Researcher: The target is a necrosis-inducing factor-domain-containing protein from Podosporaceae. The surface our minibinder covers includes a helix and the loop after it, a tyrosine on a strand, and a glycine-rich loop near the C-terminus.

The target sequence is: MKLTIPTLTLTLLLTTPSTAIPTTTKRANSCGASTFSVDTTSQATPAHCQTLITLLSSAAFPSYNWPLENTWKSMLTYDTCSFTARTTRSNTRGQIGNEDVYDLLRDTLRDGNRGGLVGAKGVMNCGGVEVEWRVLRSSGNEGGTFIPGLGRIKE

The starting binder is: QTLAERLKELLKENALNKDYEEFRKKAKKVVKEFFKEQGKESELSDPLLEALLAAVKDEYKEVRKKQ

The two are predicted to dock like this:
Amino acid sequence: MKLTIPTLTLTLLLTTPSTAIPTTTKRANSCGASTFSVDTTSQATPAHCQTLITLLSSAAFPSYNWPLENTWKSMLTYDTCSFTARTTRSNTRGQIGNEDVYDLLRDTLRDGNRGGLVGAKGVMNCGGVEVEWRVLRSSGNEGGTFIPGLGRIKE
Amino acid sequence: QTLAERLKELLKENALNKDYEEFRKKAKKVVKEFFKEQGKESELSDPLLEALLAAVKDEYKEVRKKQ
């Protein structure tokens, strides 16, 4: 310990009780690190993806895991922006959590913008199951915005 | 109680209500009250509110279709 004994440090300890202790999150996160590729073939408006990020971090969105199969499935869609995922192997079930989706949408907004629009794709391992995902322009068949416990994404 | 649970209750109460605009006003009030009770009224931007109401509209349509 090379720190001197600044008396002000003791005062700061009395005024900063809220450190490093994790609070219970209302999100689920089941996946490891993902690959990331920009995808310009089907792009969404950034503001629409930002609305999904805001929804995922809001009080309206509890911790949730989407069941996945080898068929592409939309986790969330708002206007032009859709987050989709599937397992990469046939006859294989997996999961993706709302924190995983939040992180990947955030990464897409940060790194996936080309020409003022966003799109990306990647692959990751979720609880031992390989999952591929895409952020892309909605086809119009995704059934709308999802709130866990209300509807639209069938389980 | 989650927002989804409150909205389901509203949907049940309005299962026979054919006036979507009246239902939409009630749903908006439920959403606003929920965020206010959470101390997060400032998080409820217009785009977020519209996204939540779009999800509710889709479920209202399903409930009405089964009447």
């Amino acid at each position: 310990m090379k720190l001197t004994i600044p008396t002000l440090t003791l005062t700061l300890l009395l005024t900063t009780p809220s450190t490093a202790i994790p609070t219970t999150t209302k999100r689920a996160n089941s996946c490891g690190a993902s690959t990331f590729s920009v995808d310009t073939t089907s792009q969404a408006t950034p503001a629409h993806c930002q609305t999904l990020i805001t929804l995922l971090s809001s009080a309206a969105f509890p911790s949730y895991n989407w069941p996945l199969e080898n068929t592409w499935k939309s986790m969330l869609t708002y206007d032009t922006c859709s987050f989709t995922a599937r397992t990469t192997r046939s006859n294989t079930r997996g999961q993706i959590g709302n924190e995983d989706v939040y992180d990947l949408l955030r990464d897409t907004l940060r790194d996936g913008n080309r020409g003022g629009l966003v799109g990306a794709k990647g692959v990751m391992n979720c609880g031992g199951v390989e999952v591929e995902w895409r952020v892309l322009r909605s086809s119009g068949n995704e059934g709308g915005t999802f709130i866990p416990g209300l509807g639209r994404i069938k389980e | 109680q989650t927002l989804a649970e409150r909205l389901k209750e509203l949907l049940k109460e309005n299962a026979l209500n054919k006036d979507y605009e009246e239902f939409r006003k009630k749903a908006k009030k439920v959403v606003k009250e929920f965020f206010k009770e959470q101390g997060k009224e400032s998080e409820l931007s217009d785009p977020l509110l519209e996204a939540l109401l779009a999800a509710v509209k889709d479920e209202y349509k399903e409930v009405r279709k089964k009447q």

How do they meet?

Modeller: Every structure and binding outcome here is computed, and none is measured. The binder's first helix lies against target Ala60, Gly149 and Leu150, and its second covers target Ser58 to Ala60. Its third runs across target Leu55, Tyr78, Thr145 and Ile147. Each mutant is built on and compared with the reference, the best binder so far.

Researcher: What does Ala51Val/Lys66Asn do to the starting binder?

Modeller: The predicted effect is positive, and this mutant becomes the reference. Binder Ala51, in the third helix, reaches only target Tyr78, whereas valine also meets target Thr51, Leu55 and Thr145. Elsewhere, binder Glu62 gains a salt bridge to target Arg152. Position 66 makes no lasting contact either way, so better filling by valine is the likelier cause, though the changes are not separated.

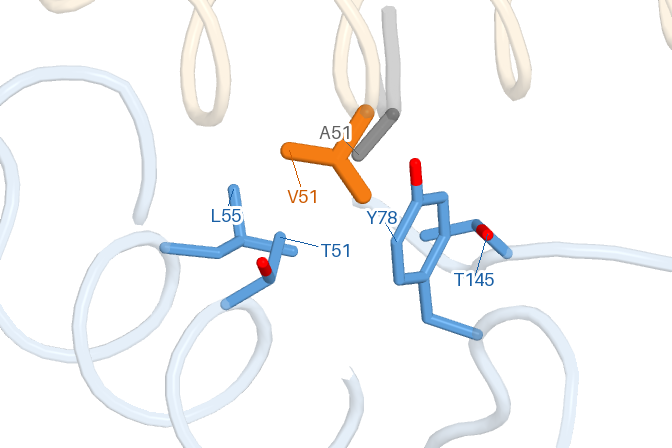
Ala51Val beside target Thr51, Leu55, Tyr78 and Thr145, with the old side chain gray, the new one orange and target residues blue. Dashes in these pictures mark polar contacts in a single prediction; the description keeps to bonds found in a majority of the models.

Researcher: And Leu48Thr, a turn earlier in that helix?

Modeller: It is expected to hurt badly. Binder Leu48 rests against target Thr54, Leu55 and Ser58, while the shorter, more polar threonine only grazes the target helix. Binder Val51 also loses target Thr51 and Leu55, suggesting that leucine helps seat its neighbour.

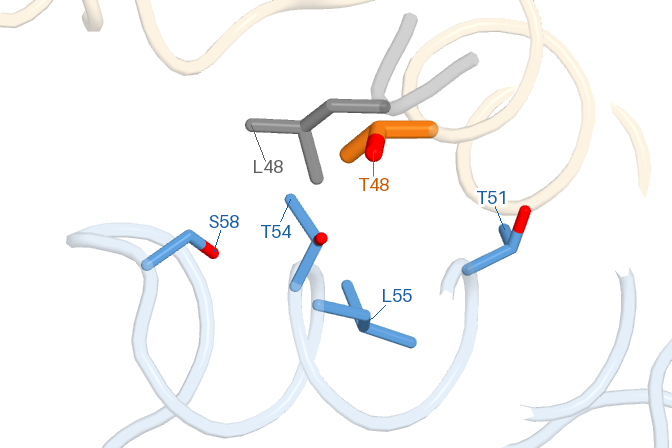
Leu48Thr with target Thr51, Thr54, Leu55 and Ser58.

Researcher: What about Leu11Ile/Val51Ile/Glu62Ser?

Modeller: The predicted effect is negative. Binder Ile51 keeps most of valine's partners but loses target Thr51, and Ser62 gives up the salt bridge to target Arg152. Binder position 11, in the first helix, skims target Leu150 as before. Either loss could matter.

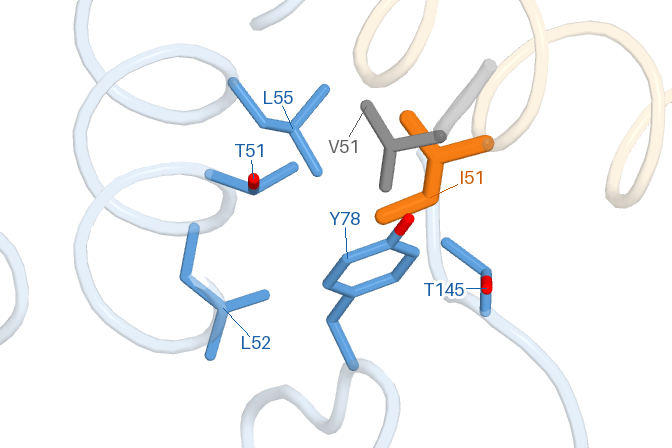
Val51Ile among target Thr51, Leu55, Tyr78 and Thr145.

Researcher: How does Leu3Tyr/Leu52Asn/Glu59Arg fare?

Modeller: Its predicted effect is strongly negative, and the binder cannot be placed reliably. In the reference, binder Leu3 meets target Ala60, Leu52 sits among target Leu55, Ala60 and Ile147, and Glu59 hydrogen-bonds to the backbone of target Arg152. A polar amide in that greasy patch, or a positive charge near the arginine, could be responsible.

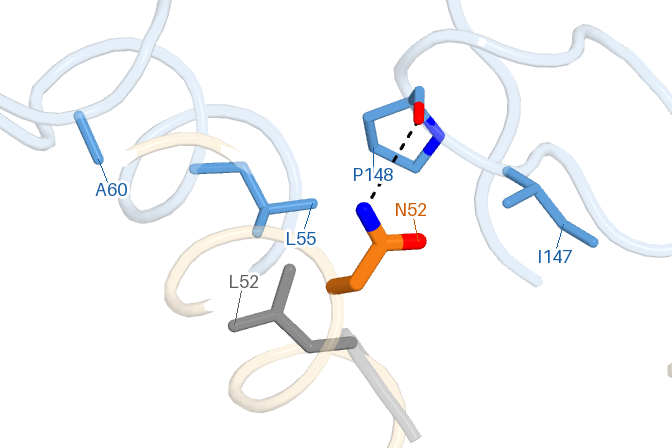
Leu52Asn with target Leu55, Ala60, Ile147 and Pro148.

Researcher: What happens with Leu3Asp/Val51Asn?

Modeller: This pair is expected to hurt greatly, and it yields no dependable bound arrangement. Both changes put polar groups where the reference makes nonpolar contact, at target Ala60 and around target Leu55 and Tyr78. Burying such groups without hydrogen-bond partners is costly, which may explain it.

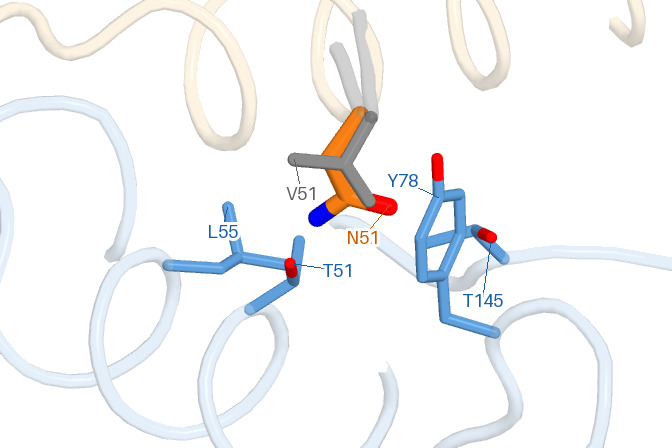
Val51Asn laid onto the reference pose, near target Thr51, Leu55, Tyr78 and Thr145.

Researcher: And Leu11Phe/Phe35Tyr/Val56Ile, with a change in each helix?

Modeller: The predicted effect is sharply negative. Binder Phe11 and Ile56 turn glancing contacts into firmer ones, with target Leu150 and Ile147 respectively. Binder Tyr35 stays on target Ala60 and adds hydrogen bonds to its backbone and to target Ser58. However, Glu43 in the binder's loop lets go of target Ser58 and Ala59. These contacts do not readily explain so large a drop.

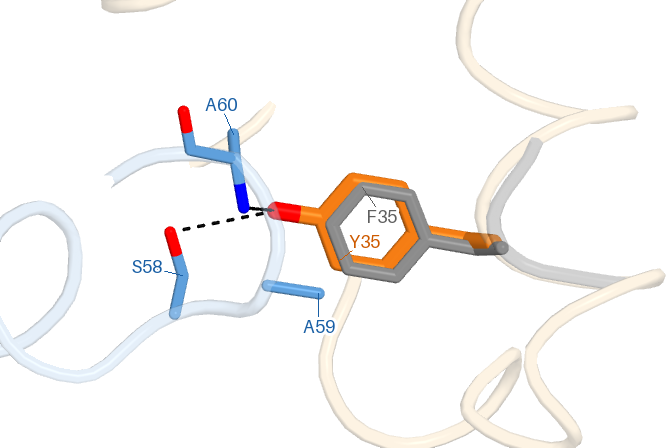
Phe35Tyr beside target Ser58, Ala59 and Ala60.

Researcher: What does Glu59Leu do alone?

Modeller: It is expected to hurt a great deal. Leucine still lies against target Leu150 and Gly151, but the hydrogen bond to the backbone of target Arg152 disappears, and binder Leu48 loses target Ser58. Nonpolar contact alone seems a poor substitute for glutamate beside this loop.

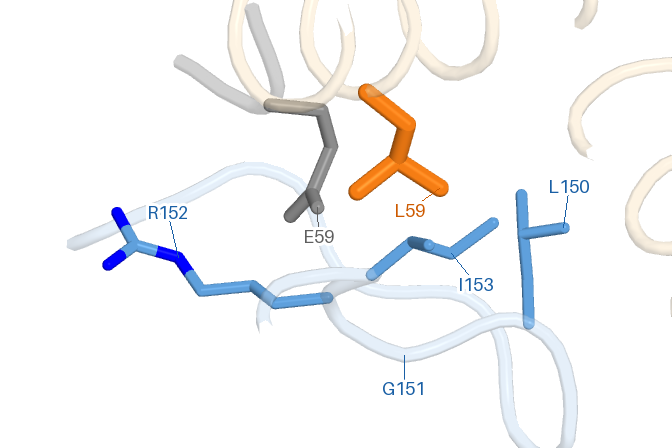
Glu59Leu with target Leu150, Gly151, Arg152 and Ile153.

Researcher: How about Leu11Phe/Phe34Met/Glu50Leu?

Modeller: Here the predicted effect is very negative, with no trustworthy placement. In the reference, binder Phe34 covers target Ala59, while Leu11 and Glu50 only brush target Leu150 and Tyr78 respectively. Losing the ring at 34 might disturb the interface or the binder's fold, but no single change can be blamed.

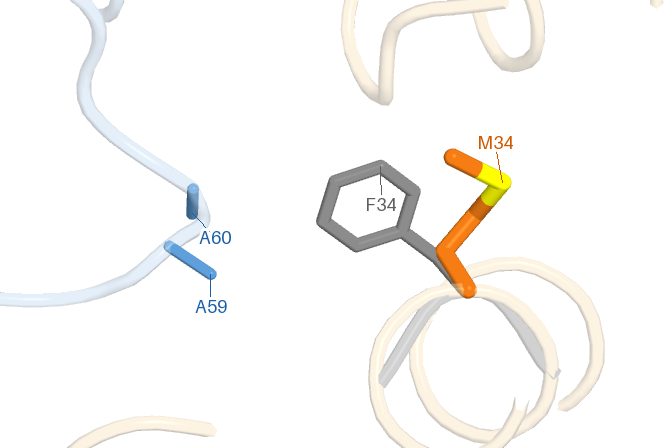
Phe34Met laid onto the reference pose, by target Ala59 and Ala60.

Researcher: What is the outcome for Leu48Asn?

Modeller: It is expected to hurt severely, leaving the binder's position uncertain. Asparagine is close to leucine in size but polar. Together with the threonine result, this suggests that the patch at target Thr54, Leu55 and Ser58 favors a hydrophobic side chain with leucine's reach.

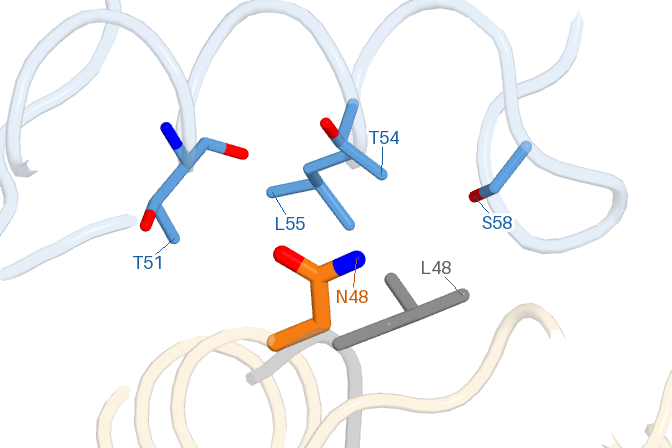
Leu48Asn with target Thr51, Thr54, Leu55 and Ser58.

Researcher: And Val51Arg/Asp58Thr?

Modeller: A large negative effect is predicted, and no reliable complex emerges. Binder Asp58 only skirts target Gly143 to Thr145 in the reference, whereas Val51 nestles by target Leu55 and Tyr78. A long, charged arginine probably fits that space poorly, although the threonine may contribute.

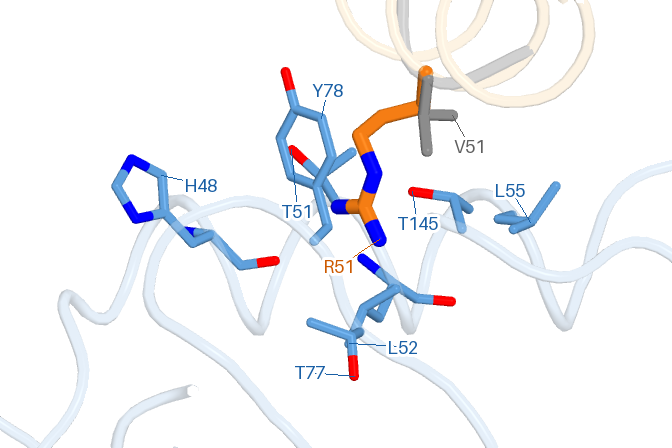
Val51Arg laid onto the reference pose, among target residues including Thr51, Leu55, Tyr78 and Thr145.

Researcher: What about Leu52Ile?

Modeller: This change is expected to help, and it is carried into the new reference. Isoleucine keeps target Ala60 and Ile147 but drops target Leu55, and binder Glu59 comes off target Leu150. The contacts do not explain the gain; branching nearer the backbone may simply fit better.

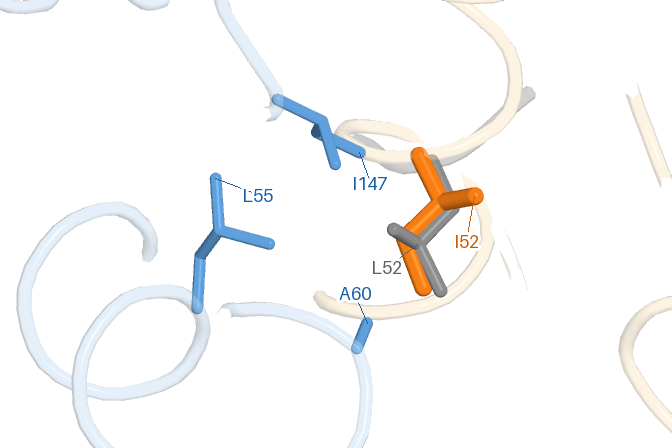
Leu52Ile beside target Leu55, Ala60 and Ile147.

Researcher: How does Lys8Leu/Glu59Trp compare?

Modeller: It is expected to hurt markedly, and its binding geometry is unresolved. In the reference, binder Lys8 and Glu59 hydrogen-bond to the backbone of target Gly149 and Arg152 respectively. Hydrophobic replacements probably forfeit those ties to the glycine-rich loop, and tryptophan adds considerable bulk.

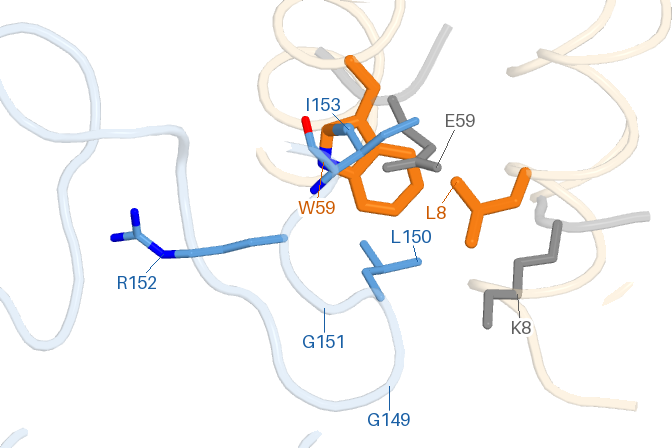
Lys8Leu/Glu59Trp along target Gly149 to Ile153.

Researcher: And Leu3Tyr/Phe35Leu?

Modeller: The predicted effect is heavily negative, without a credible bound position. Binder Leu3 and Phe35 converge on target Ala60 from different helices. Enlarging one and shrinking the other may spoil their joint fit, even though both remain largely hydrophobic.

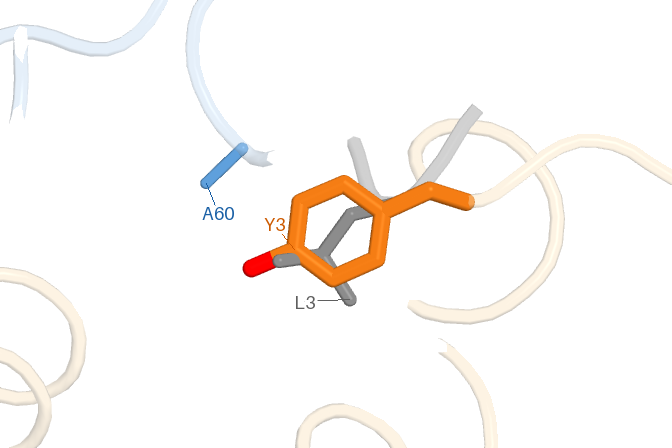
Leu3Tyr laid onto the reference pose, next to target Ala60.

Researcher: What does Glu50Asp/Ala54Asn/Glu62Arg do?

Modeller: Its predicted effect is positive, so the reference takes on all three changes. Where binder Glu50 only brushes target Tyr78, the shorter aspartate lies against it and forms a hydrogen bond. Binder Asn54 lightly reaches target Tyr78 and Gly144, which alanine does not. Binder Arg62 replaces a by now faint contact with target Arg152 and brings like charges close, normally a penalty. The tyrosine bond may outweigh that, but no mutant isolates it.

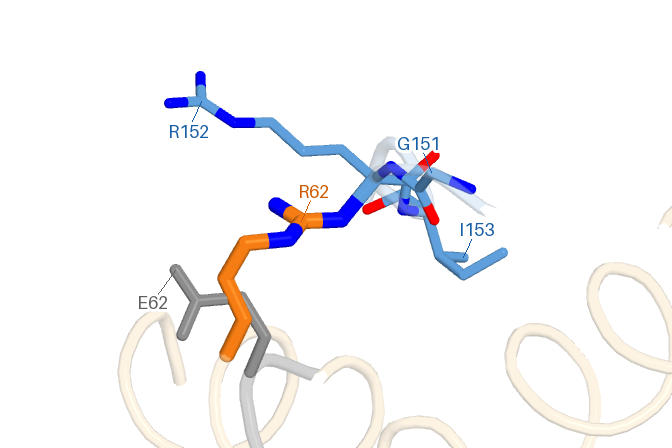
Glu62Arg with target Gly151, Arg152 and Ile153.

Researcher: How about Val56Ala/Arg62Met?

Modeller: That is expected to hurt. Methionine removes the like-charge pairing with target Arg152 but finds no stable contact of its own, and alanine, like valine, only skims target Leu150. The interface offers no clear reason; the smaller alanine might weaken the binder's internal packing.

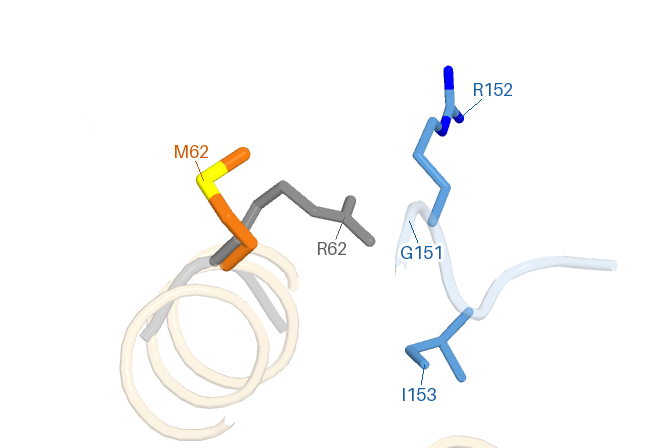
Arg62Met with target Gly151, Arg152 and Ile153.

Researcher: What if Ile52Leu restores the original residue?

Modeller: The predicted effect is negative. Leucine regains target Leu55 while keeping target Ala60 and Ile147, and binder Arg62 is no longer close to target Arg152. Those contacts leave the decline unexplained, but isoleucine now comes out ahead in two backgrounds.

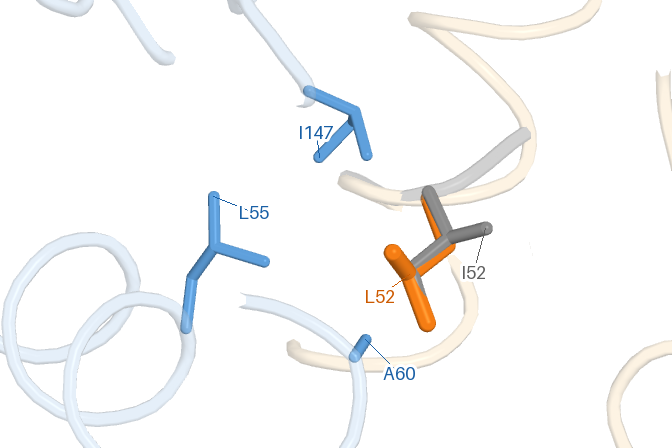
Ile52Leu beside target Leu55, Ala60 and Ile147.

Researcher: And Phe35Val/Pro47Thr/Arg62Lys?

Modeller: This mutant is expected to hurt substantially, and where it would sit is unclear. In the reference, binder Phe35 covers target Ser58 and Ala60, and Pro47 meets target Thr51. Lysine preserves the charge at 62, so losing the ring or the rigid proline seems the likelier cause.

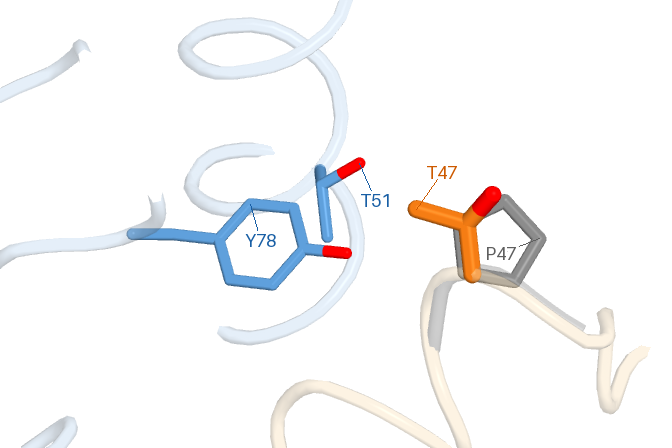
Pro47Thr laid onto the reference pose, near target Thr51 and Tyr78.

Researcher: Which design is best overall?

Modeller: The one carrying Glu50Asp/Ala51Val/Leu52Ile/Ala54Asn/Glu62Arg/Lys66Asn. Against the start, the predicted effect is strongly positive, and the interface is modelled with confidence.

Its sequence is: QTLAERLKELLKENALNKDYEEFRKKAKKVVKEFFKEQGKESELSDPLLDVILNAVKDEYKRVRKNQ

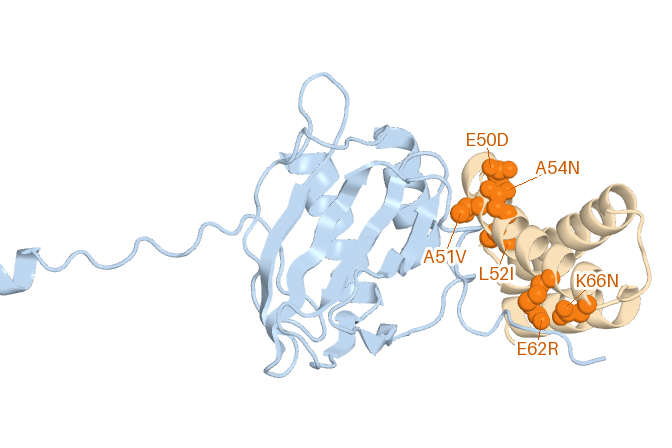
The whole final complex, with the target pale blue, the binder pale orange and side chains that differ from the start as orange spheres.

Researcher: So what does this target want from a binder?

Modeller: The predictions favor a closely fitted hydrophobic centre on the binder's third helix. That means leucine at 48 against the target helix, valine at 51 between target Leu55 and Tyr78, and isoleucine at 52 over target Ala60 and Ile147. Single changes support the choices at 48 and 52, while the case for 51 rests on combined ones. Binder Leu3, Phe34 and Phe35 cover the target loop from Ser58 to Ala60 and appear worth keeping.

Around that centre, the predictions favor polar side chains. Binder Asp50 hydrogen-bonds to target Tyr78, and binder Asp58 to the backbone of target Gly144. Binder Lys8 and Glu59 stay beside target Leu150, although their earlier backbone bonds are absent from the final model. The preferred charge at binder position 62 remains unsettled.

The predictions argue against polar or charged residues in the centre, smaller replacements for the phenylalanines, and a hydrophobic residue at binder position 59. They also caution against choosing a side chain just because it touches more of the target.